Designing a minibinder against an SCP2 domain-containing protein from an Acidimicrobiaceae bacterium

Target sequence: MVDFWSEEWFAAVNSSADVLPSIDGLSFSFDVEVSESANGKVRAHGQVTDGRLSAFTAGKFVPEVKGEKADVSFVGKAKRLMPIITGEQPALVAYMLGELKVEGEYQLVVDELVNRGDAVAFETFRADVASATSV

Starting binder, 78 residues: SIEELERRLKAMGIHVSPGIDAKYLLKKAKEALETAKERLKNAEDEDKDAAKKQVEELEEKVKLLKEYIKAREAAENQ

Backbone model:
């Protein structure tokens, strides 16, 4: 187990993504903003390419073209996002509670979560991340 | 109208589209409502007002999703 938001944790999340299915055309950049963490407001960013997560790492999203934003933004408080990471709170339930906010091209994510949320590969990914994460 | 229901759901942070499994989404909203009710039941005095408001918001989300599903089914039967 590795500490949440550490370099080792980001590496573990990226490695866990190998179980995800290929989904042709589901490609987008994203960022994450976590507020009220032990370190205040922290950020990460990454890429989904054909349904598979890669390049997930700490820091602000850095666009190739000045002024561009990540395609999708995930926003929430550390207290409310951690149960999602550990598997105690289903992501879509957290979304309904207003605890996980999805902004930008939200259709790319919300439709996939709603239409495929119980798929075994996504459950395996979530379980692998949860088992790697030290709270 | 379907568009009005979509706007009201979006104002509450919930996005729907023609391709979405709205019944599955409603199921998850009902699960969230039960979570919010449990939190209200267990809330300490300083948290009760916020917990009650969250229940009320989820009751409205569930209501709007039910109306959205009915409106979509009615439109498909024309």
């Amino acid at each position: 187990m590795v500490d949440f938001w550490s370099e080792e944790w980001f590496a573990a999340v990226n490695s866990s993504a190998d179980v995800l299915p290929s989904i042709d055309g589901l490609s987008f950049s994203f960022d994450v903003e976590v507020s009220e963490s032990a370190n205040g407001k922290v950020r990460a960013h990454g890429q989904v390419t054909d349904g598979r997560l890669s390049a997930f790492t700490a820091g602000k999203f850095v666009p190739e073209v000045k002024g561009e934003k990540a395609d999708v933004s995930f926003v929430g408080k550390a207290k409310r996002l951690m149960p999602i990471i550990t598997g105690e709170q289903p992501a879509l339930v957290a979304y309904m509670l207003g605890e996980l906010k999805v902004e930008g091209e939200y259709q790319l994510v919300v439709d996939e979560l709603v239409n495929r949320g119980d798929a075994v590969a996504f459950e395996t990914f979530r379980a692998d991340v949860a088992s790697a994460t030290s709270v | 109208s379907i568009e009005e229901l979509e706007r009201r759901l979006k104002a509450m942070g919930i996005h729907v589209s023609p391709g979405i499994d709205a019944k599955y989404l409603l199921k998850k909203a009902k699960e969230a409502l039960e979570t919010a009710k449990e939190r209200l039941k267990n809330a300490e005095d300083e948290d009760k007002d916020a917990a009650k408001k969250q229940v009320e918001e989820l009751e409205e989300k569930v209501k709007l999703l039910k109306e959205y599903i009915k409106a979509r089914e009615a439109a498909e039967n024309q």

The site was mostly helical. On one side, the binder's second and third helices covered the target's hydrophobic Leu92, Val93, Met96 and Leu97. On the other, a binder loop ran from target Tyr95 past Tyr106 to Asp111, Val114 and Asn115.

All structures here were modelled, and every judgment of binding is a prediction drawn from them, not a measurement. Each variant was compared with the parent sequence, the best design up to that point, and its swaps were kept only if it became the new parent.

Leu58Tyr changed a residue in the binder's third helix that rested against target Met96. In this variant, the predicted hold on the target was far weaker. No reliable bound arrangement emerged, perhaps because the large aromatic ring could not fit where leucine had.

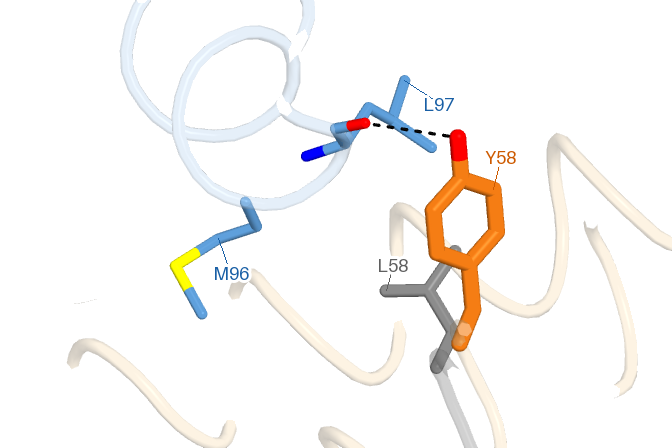
Leu58Tyr beside target Met96 and Leu97, with the old side chain in gray, the new one in orange and target residues in blue. Dashes in these pictures mark polar contacts in a single prediction; the description keeps to bonds found in a majority of the models.

Asp21Asn altered a binder loop residue whose backbone hydrogen-bonded to target Asn115. The verdict was a predicted gain, and this became the parent sequence. Asn21 only grazed target Val114 and Asn115, so its contacts did not explain the improvement. Shedding a negative charge near the target's acidic Asp111, Glu112 and Asp118 may have contributed.

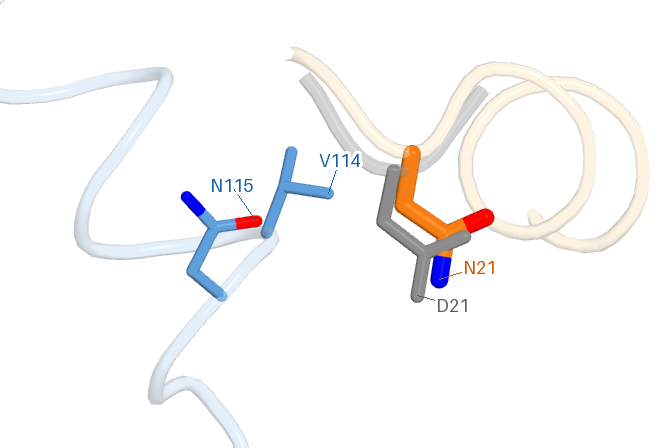
Asp21Asn with target Val114 and Asn115.

Ile20Val and Leu65Val shortened two binder side chains, one in the loop against target Val114 and one in the third helix just reaching Met96. With both present, the modelled grip held about steady, and the parent stayed. Val20 shifted to target Asp111, Val65 made no lasting contact, and binder Leu58 picked up target Leu97.

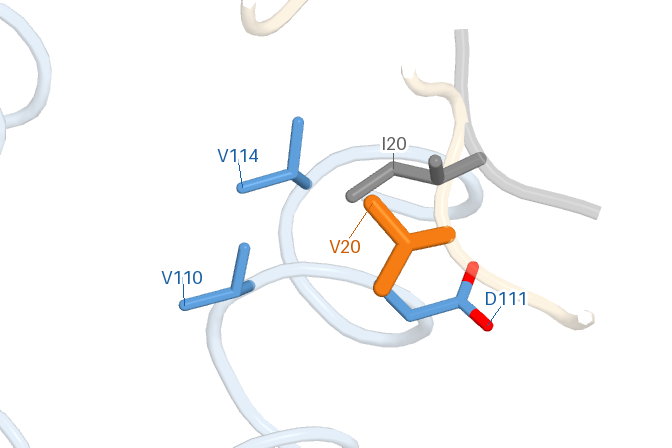
Ile20Val with target Val110, Asp111 and Val114.

Ile20Val was then tried alone, again trimming the side chain that met target Val114. The predicted hold was weaker. Val20 and binder His15 both leaned on target Asp111, and His15 lost its backbone hydrogen bond to Tyr95. A hydrocarbon is probably a poor partner for that carboxylate. Leu65Val may have offset the cost earlier, though the contacts did not show how.

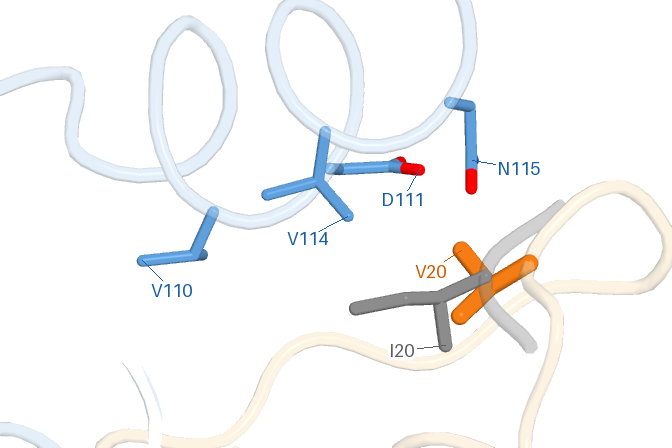
Ile20Val with target Val110, Asp111, Val114 and Asn115.

Ile20Thr put a small polar residue in place of the same contact with target Val114. It was judged a predicted gain and became the parent sequence. Thr20 hydrogen-bonded to target Asp111, while binder Ser17 and Gly19 recovered their original hydrogen bonds to Asp111 and Asn115. Threonine is shaped much like valine, so its hydroxyl likely made the difference.

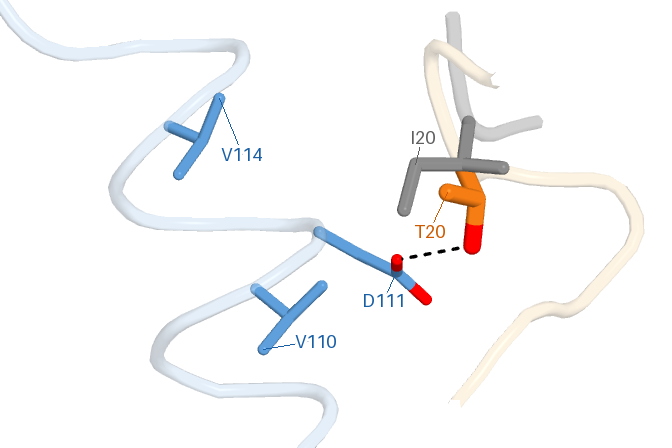
Ile20Thr with target Val110, Asp111 and Val114.

His15Met replaced a binder loop residue that lay against target Tyr106 and hydrogen-bonded through its backbone to Tyr95. With methionine present, the computed grip loosened. Both contacts survived, but neighboring Ile14 came away from target Tyr95. The flat histidine ring may have seated the loop better than a flexible chain could.

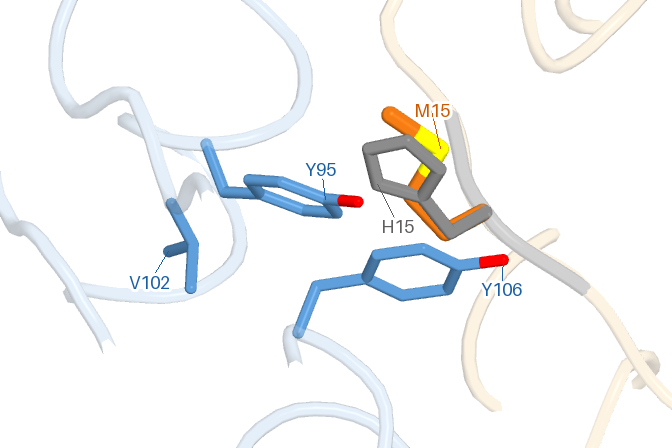
His15Met with target Tyr95, Val102 and Tyr106.

Asn21Glu and Tyr24Glu changed a loop residue that brushed target Asn115 and a second-helix residue that covered Leu92 and Val114. This variant's predicted hold was weaker. Glu21 made only glancing contacts, Glu24 kept Val114 but not Leu92, and binder Thr35 lost target Leu97. Added negative charge near an acidic surface and reduced hydrophobic cover were both plausible causes.

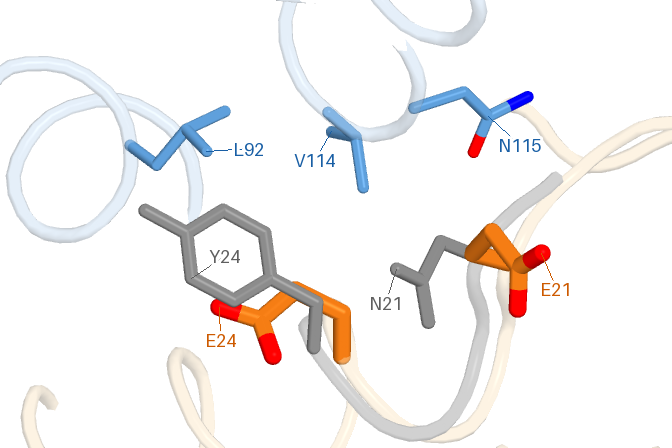
Tyr24Glu and Asn21Glu with target Leu92, Val114 and Asn115.

Thr20Ala removed the binder hydroxyl that bonded to target Asp111. The verdict was a predicted loss. Ala20 had no consistent partner, and binder Ile14 lost target Tyr95, supporting the idea that the threonine helped anchor the loop.

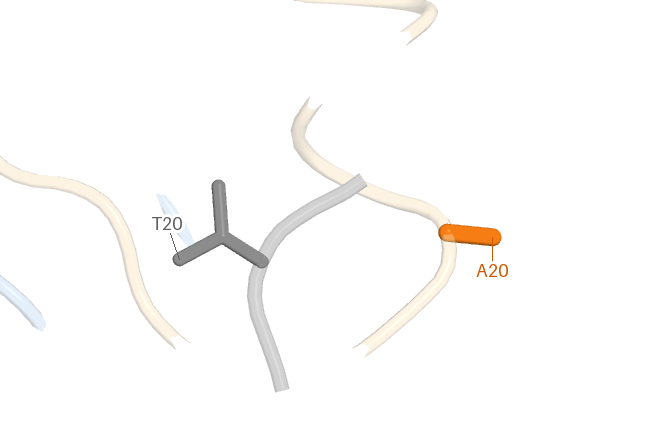
Thr20Ala, with the old binder laid onto the new pose and no target residue close enough to draw.

Thr20Val and Tyr24Met replaced the binder's hydrogen-bond donor to target Asp111 and its ring over Leu92 and Val114. Together they loosened the modelled grip. Val20 touched Asp111 and Val114 without a hydrogen bond, and Met24 retained only Val114. Binder Leu25 gained target Val114, while Thr35 lost Leu97. Either swap could have been responsible.

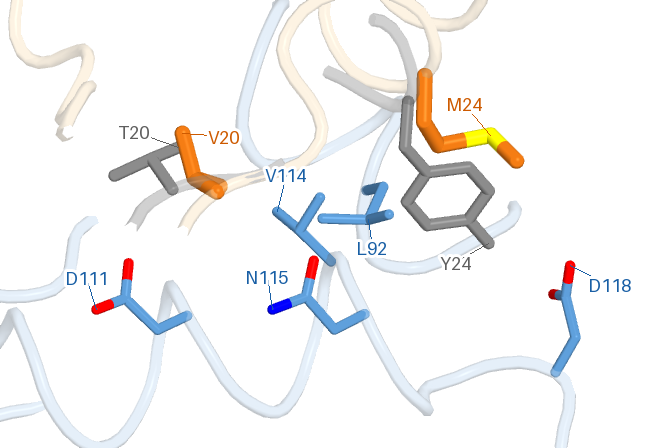
Tyr24Met and Thr20Val with target Leu92, Asp111, Val114, Asn115 and Asp118.

Leu58Ile rearranged the binder side chain resting on target Met96. The predicted hold was essentially unchanged, so leucine stayed. Ile58 met target Leu97 instead, apparently trading one hydrophobic contact for a comparable one.

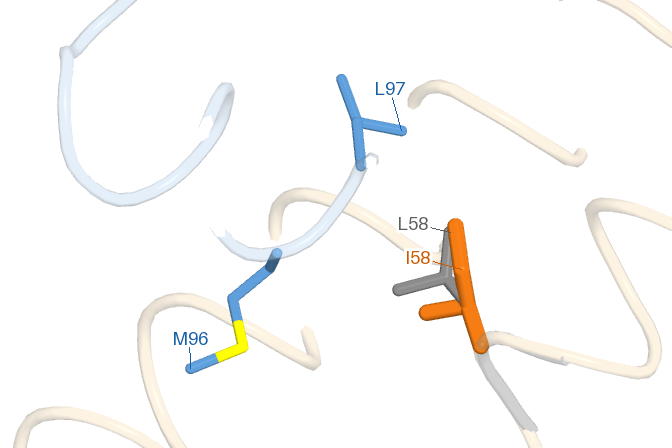
Leu58Ile with target Met96 and Leu97.

His15Ser and Glu31Ile changed the binder loop residue contacting target Tyr95 and Tyr106, and a second-helix residue lying on Val93. The pair came out as a predicted loss. Both new residues kept those contacts, and binder Leu25 and Lys28 even gained target Val110 and Val93, respectively. The contacts did not account for the result, although losing the histidine ring had also been unfavorable with methionine.

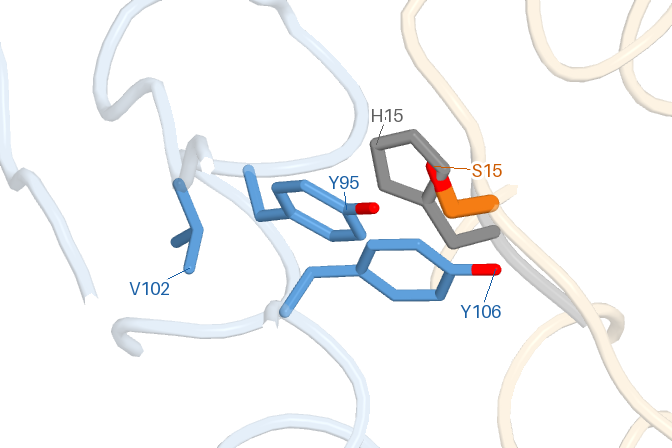
His15Ser with target Tyr95, Val102 and Tyr106.

Gly13Lys and Ala32Ser enlarged two small binder residues: a loop glycine whose backbone bonded to target Tyr95, and a second-helix alanine against Met96 and Leu97. With both present, the computed grip loosened greatly. Lys13 kept its bond, but Ser32 retained only Leu97. Binder Ile14 lost target Tyr95 and Met96, and His15 gave up its bond to Tyr95 while gaining Gln107 and Asp111. Binder Lys28 newly reached Met96. Losing glycine's backbone freedom may have distorted the loop, or the serine hydroxyl may have suited the hydrophobic patch poorly.

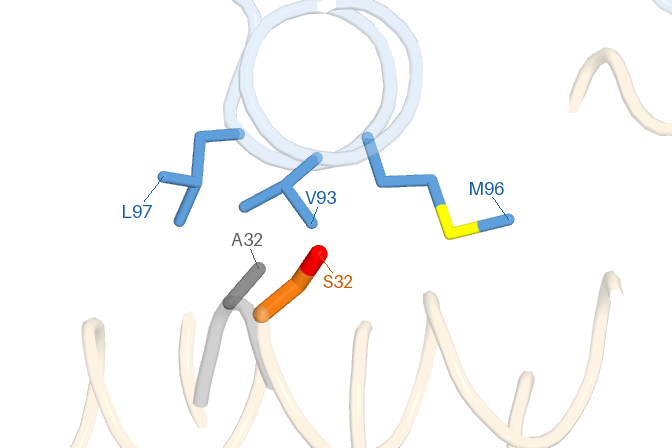
Ala32Ser with target Val93, Met96 and Leu97.

Tyr24Ile alone replaced the binder ring spanning target Leu92 and Val114. The predicted hold was weaker. Ile24 reached only Val114, which binder Leu25 now also touched, and Thr35 lost target Leu97. Glutamate and methionine at position 24 had come with the same two lost contacts, suggesting that tyrosine's reach helped seat the whole helix.

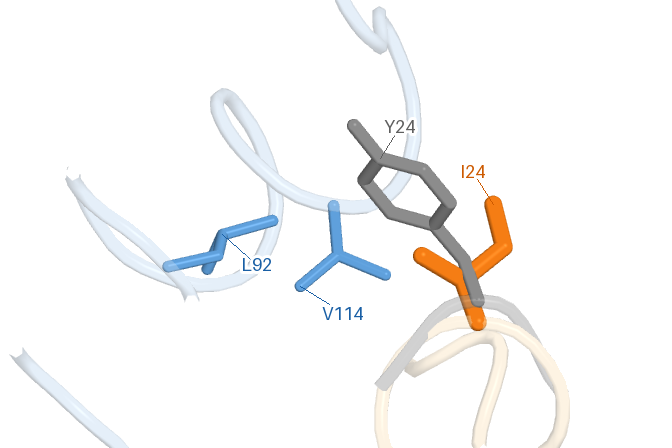
Tyr24Ile with target Leu92 and Val114.

Gly19Lys and Leu58Val changed a binder loop glycine, bonded through its backbone to target Asn115, and the leucine on Met96. The verdict was a predicted gain, and both swaps entered the parent sequence. Lys19 kept the backbone bond, lay along target Asp111 and formed a salt bridge with Glu112, while Val58 met Leu97. Binder His15 added contacts with target Gln107 and Val110 and a hydrogen bond to Asp111. A positive charge beside two acids was an appealing explanation, but neither swap was tested alone.

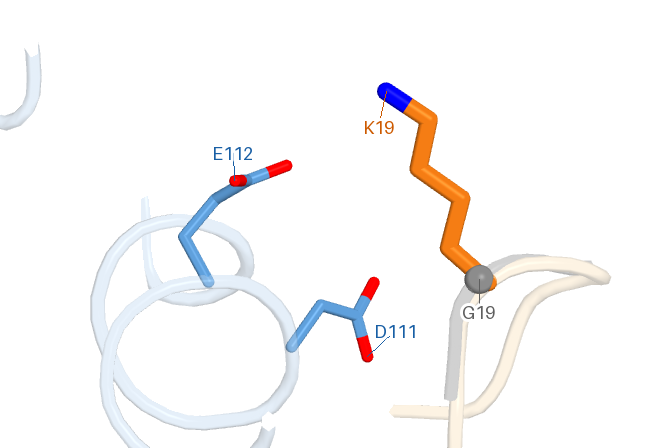
Gly19Lys with target Asp111 and Glu112.

Asn21Thr replaced the binder residue that skimmed target Asn115. With threonine there, the modelled grip loosened, even though Thr21 formed a hydrogen bond to Asn115. The contacts offered no explanation. Since both residues are neutral, charge could not be the whole story at this position.

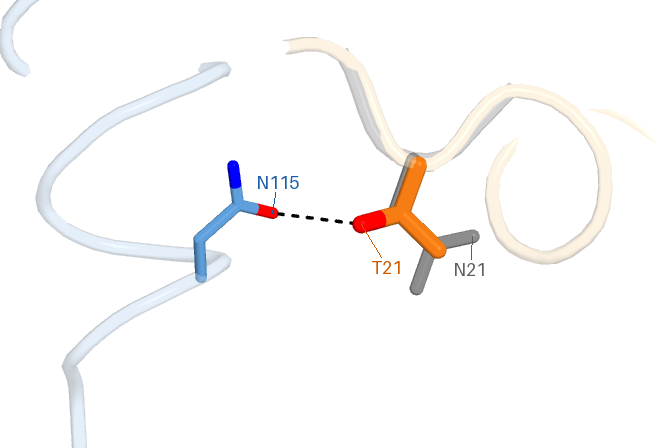
Asn21Thr with target Asn115.

Ala32Val added two methyl groups to the binder residue nestled against target Met96 and Leu97. This variant's predicted hold was far weaker, and it yielded no dependable model of the complex. There was probably room for little more than alanine, which would also fit the earlier result involving serine.

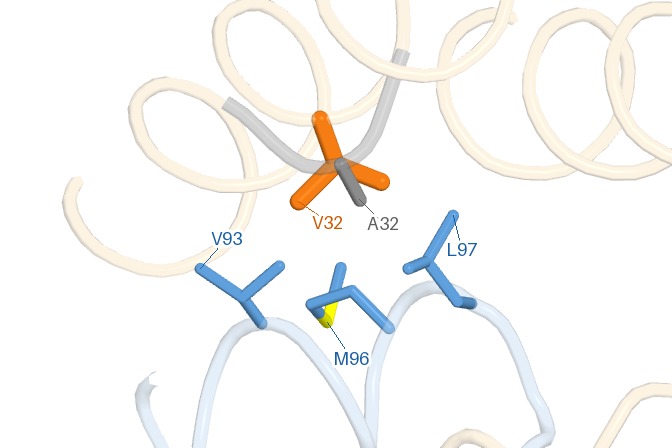
Ala32Val with target Val93, Met96 and Leu97.

Leu25Tyr and Lys28Met changed residues of the binder's second helix that touched target Met96 and Leu92, respectively. They were judged a predicted loss. Tyr25 contacted target Leu92, Tyr95 and Met96 and hydrogen-bonded to the backbone of Val110, while Met28 covered Leu92 and Val93. However, binder His15 lost target Gln107, Val110 and Asp111. The richer packing along the helix may have come at the loop's expense.

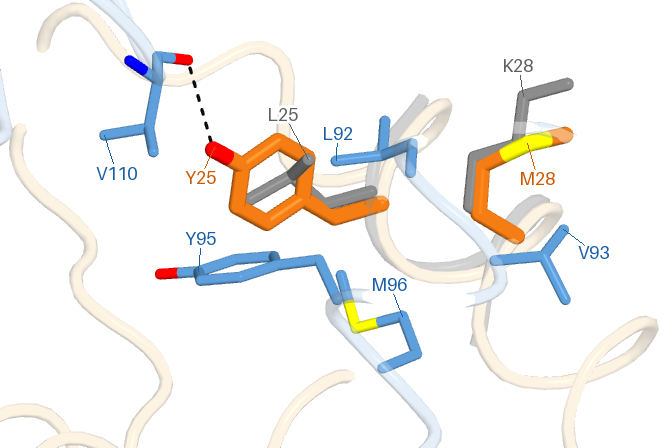
Leu25Tyr and Lys28Met with target Leu92, Val93, Tyr95, Met96 and Val110.

Lys19Gln and Lys61Met removed two binder lysines, the first paired with target Glu112 and the second, in the third helix, hydrogen-bonded to the backbone of Met96. With both swaps present, the computed grip loosened. Gln19 kept Asp111 and Asn115 but had no salt bridge, and Met61 merely rested on Met96. Binder His15 again lost target Gln107, Val110 and Asp111. The loss of either lysine's polar interaction might have mattered.

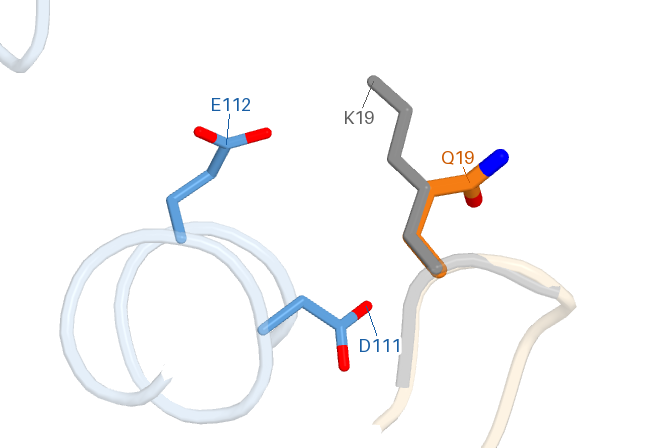
Lys19Gln with target Asp111 and Glu112.

The best design carried Gly19Lys, Ile20Thr, Asp21Asn and Leu58Val. It was predicted to bind far better than the starting design, with a confidently modelled interface.

Final binder: SIEELERRLKAMGIHVSPKTNAKYLLKKAKEALETAKERLKNAEDEDKDAAKKQVEEVEEKVKLLKEYIKAREAAENQ

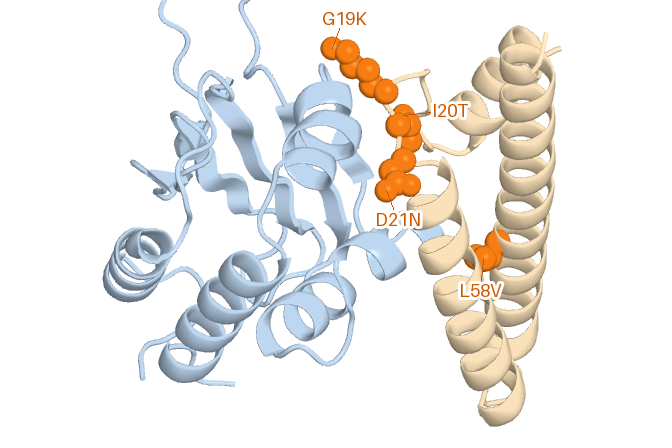
The whole final complex, with the target in pale blue, the binder in pale orange and side chains that differ from the start as orange spheres.

The predictions favored a binder that met the target's acidic patch with polar loop residues. Thr20 gave the clearest case, donating a hydrogen bond to target Asp111 alongside Ser17 and His15. Histidine was preferred at position 15, against target Tyr106, and asparagine at 21, for reasons the contacts left unclear. Lysine at 19 paired with target Glu112, though it was only ever assessed alongside another swap.

Over the hydrophobic patch, the predictions favored close fit: Tyr24 to span target Leu92 and Val114, tiny Ala32 against Met96 and Leu97, and a modest aliphatic residue at 58. Binder Gly13, Leu25, Lys28, Glu31 and Lys61 also contacted this region and seemed worth keeping, although each was changed only as part of a pair.

The predictions argued against extra bulk at binder position 32, tyrosine at 58, smaller replacements for Tyr24, a purely hydrocarbon side chain at 20 and, more tentatively, negative charge at 21. They also argued against judging a swap by its new contacts alone, since several variants gained contacts yet were expected to bind less well.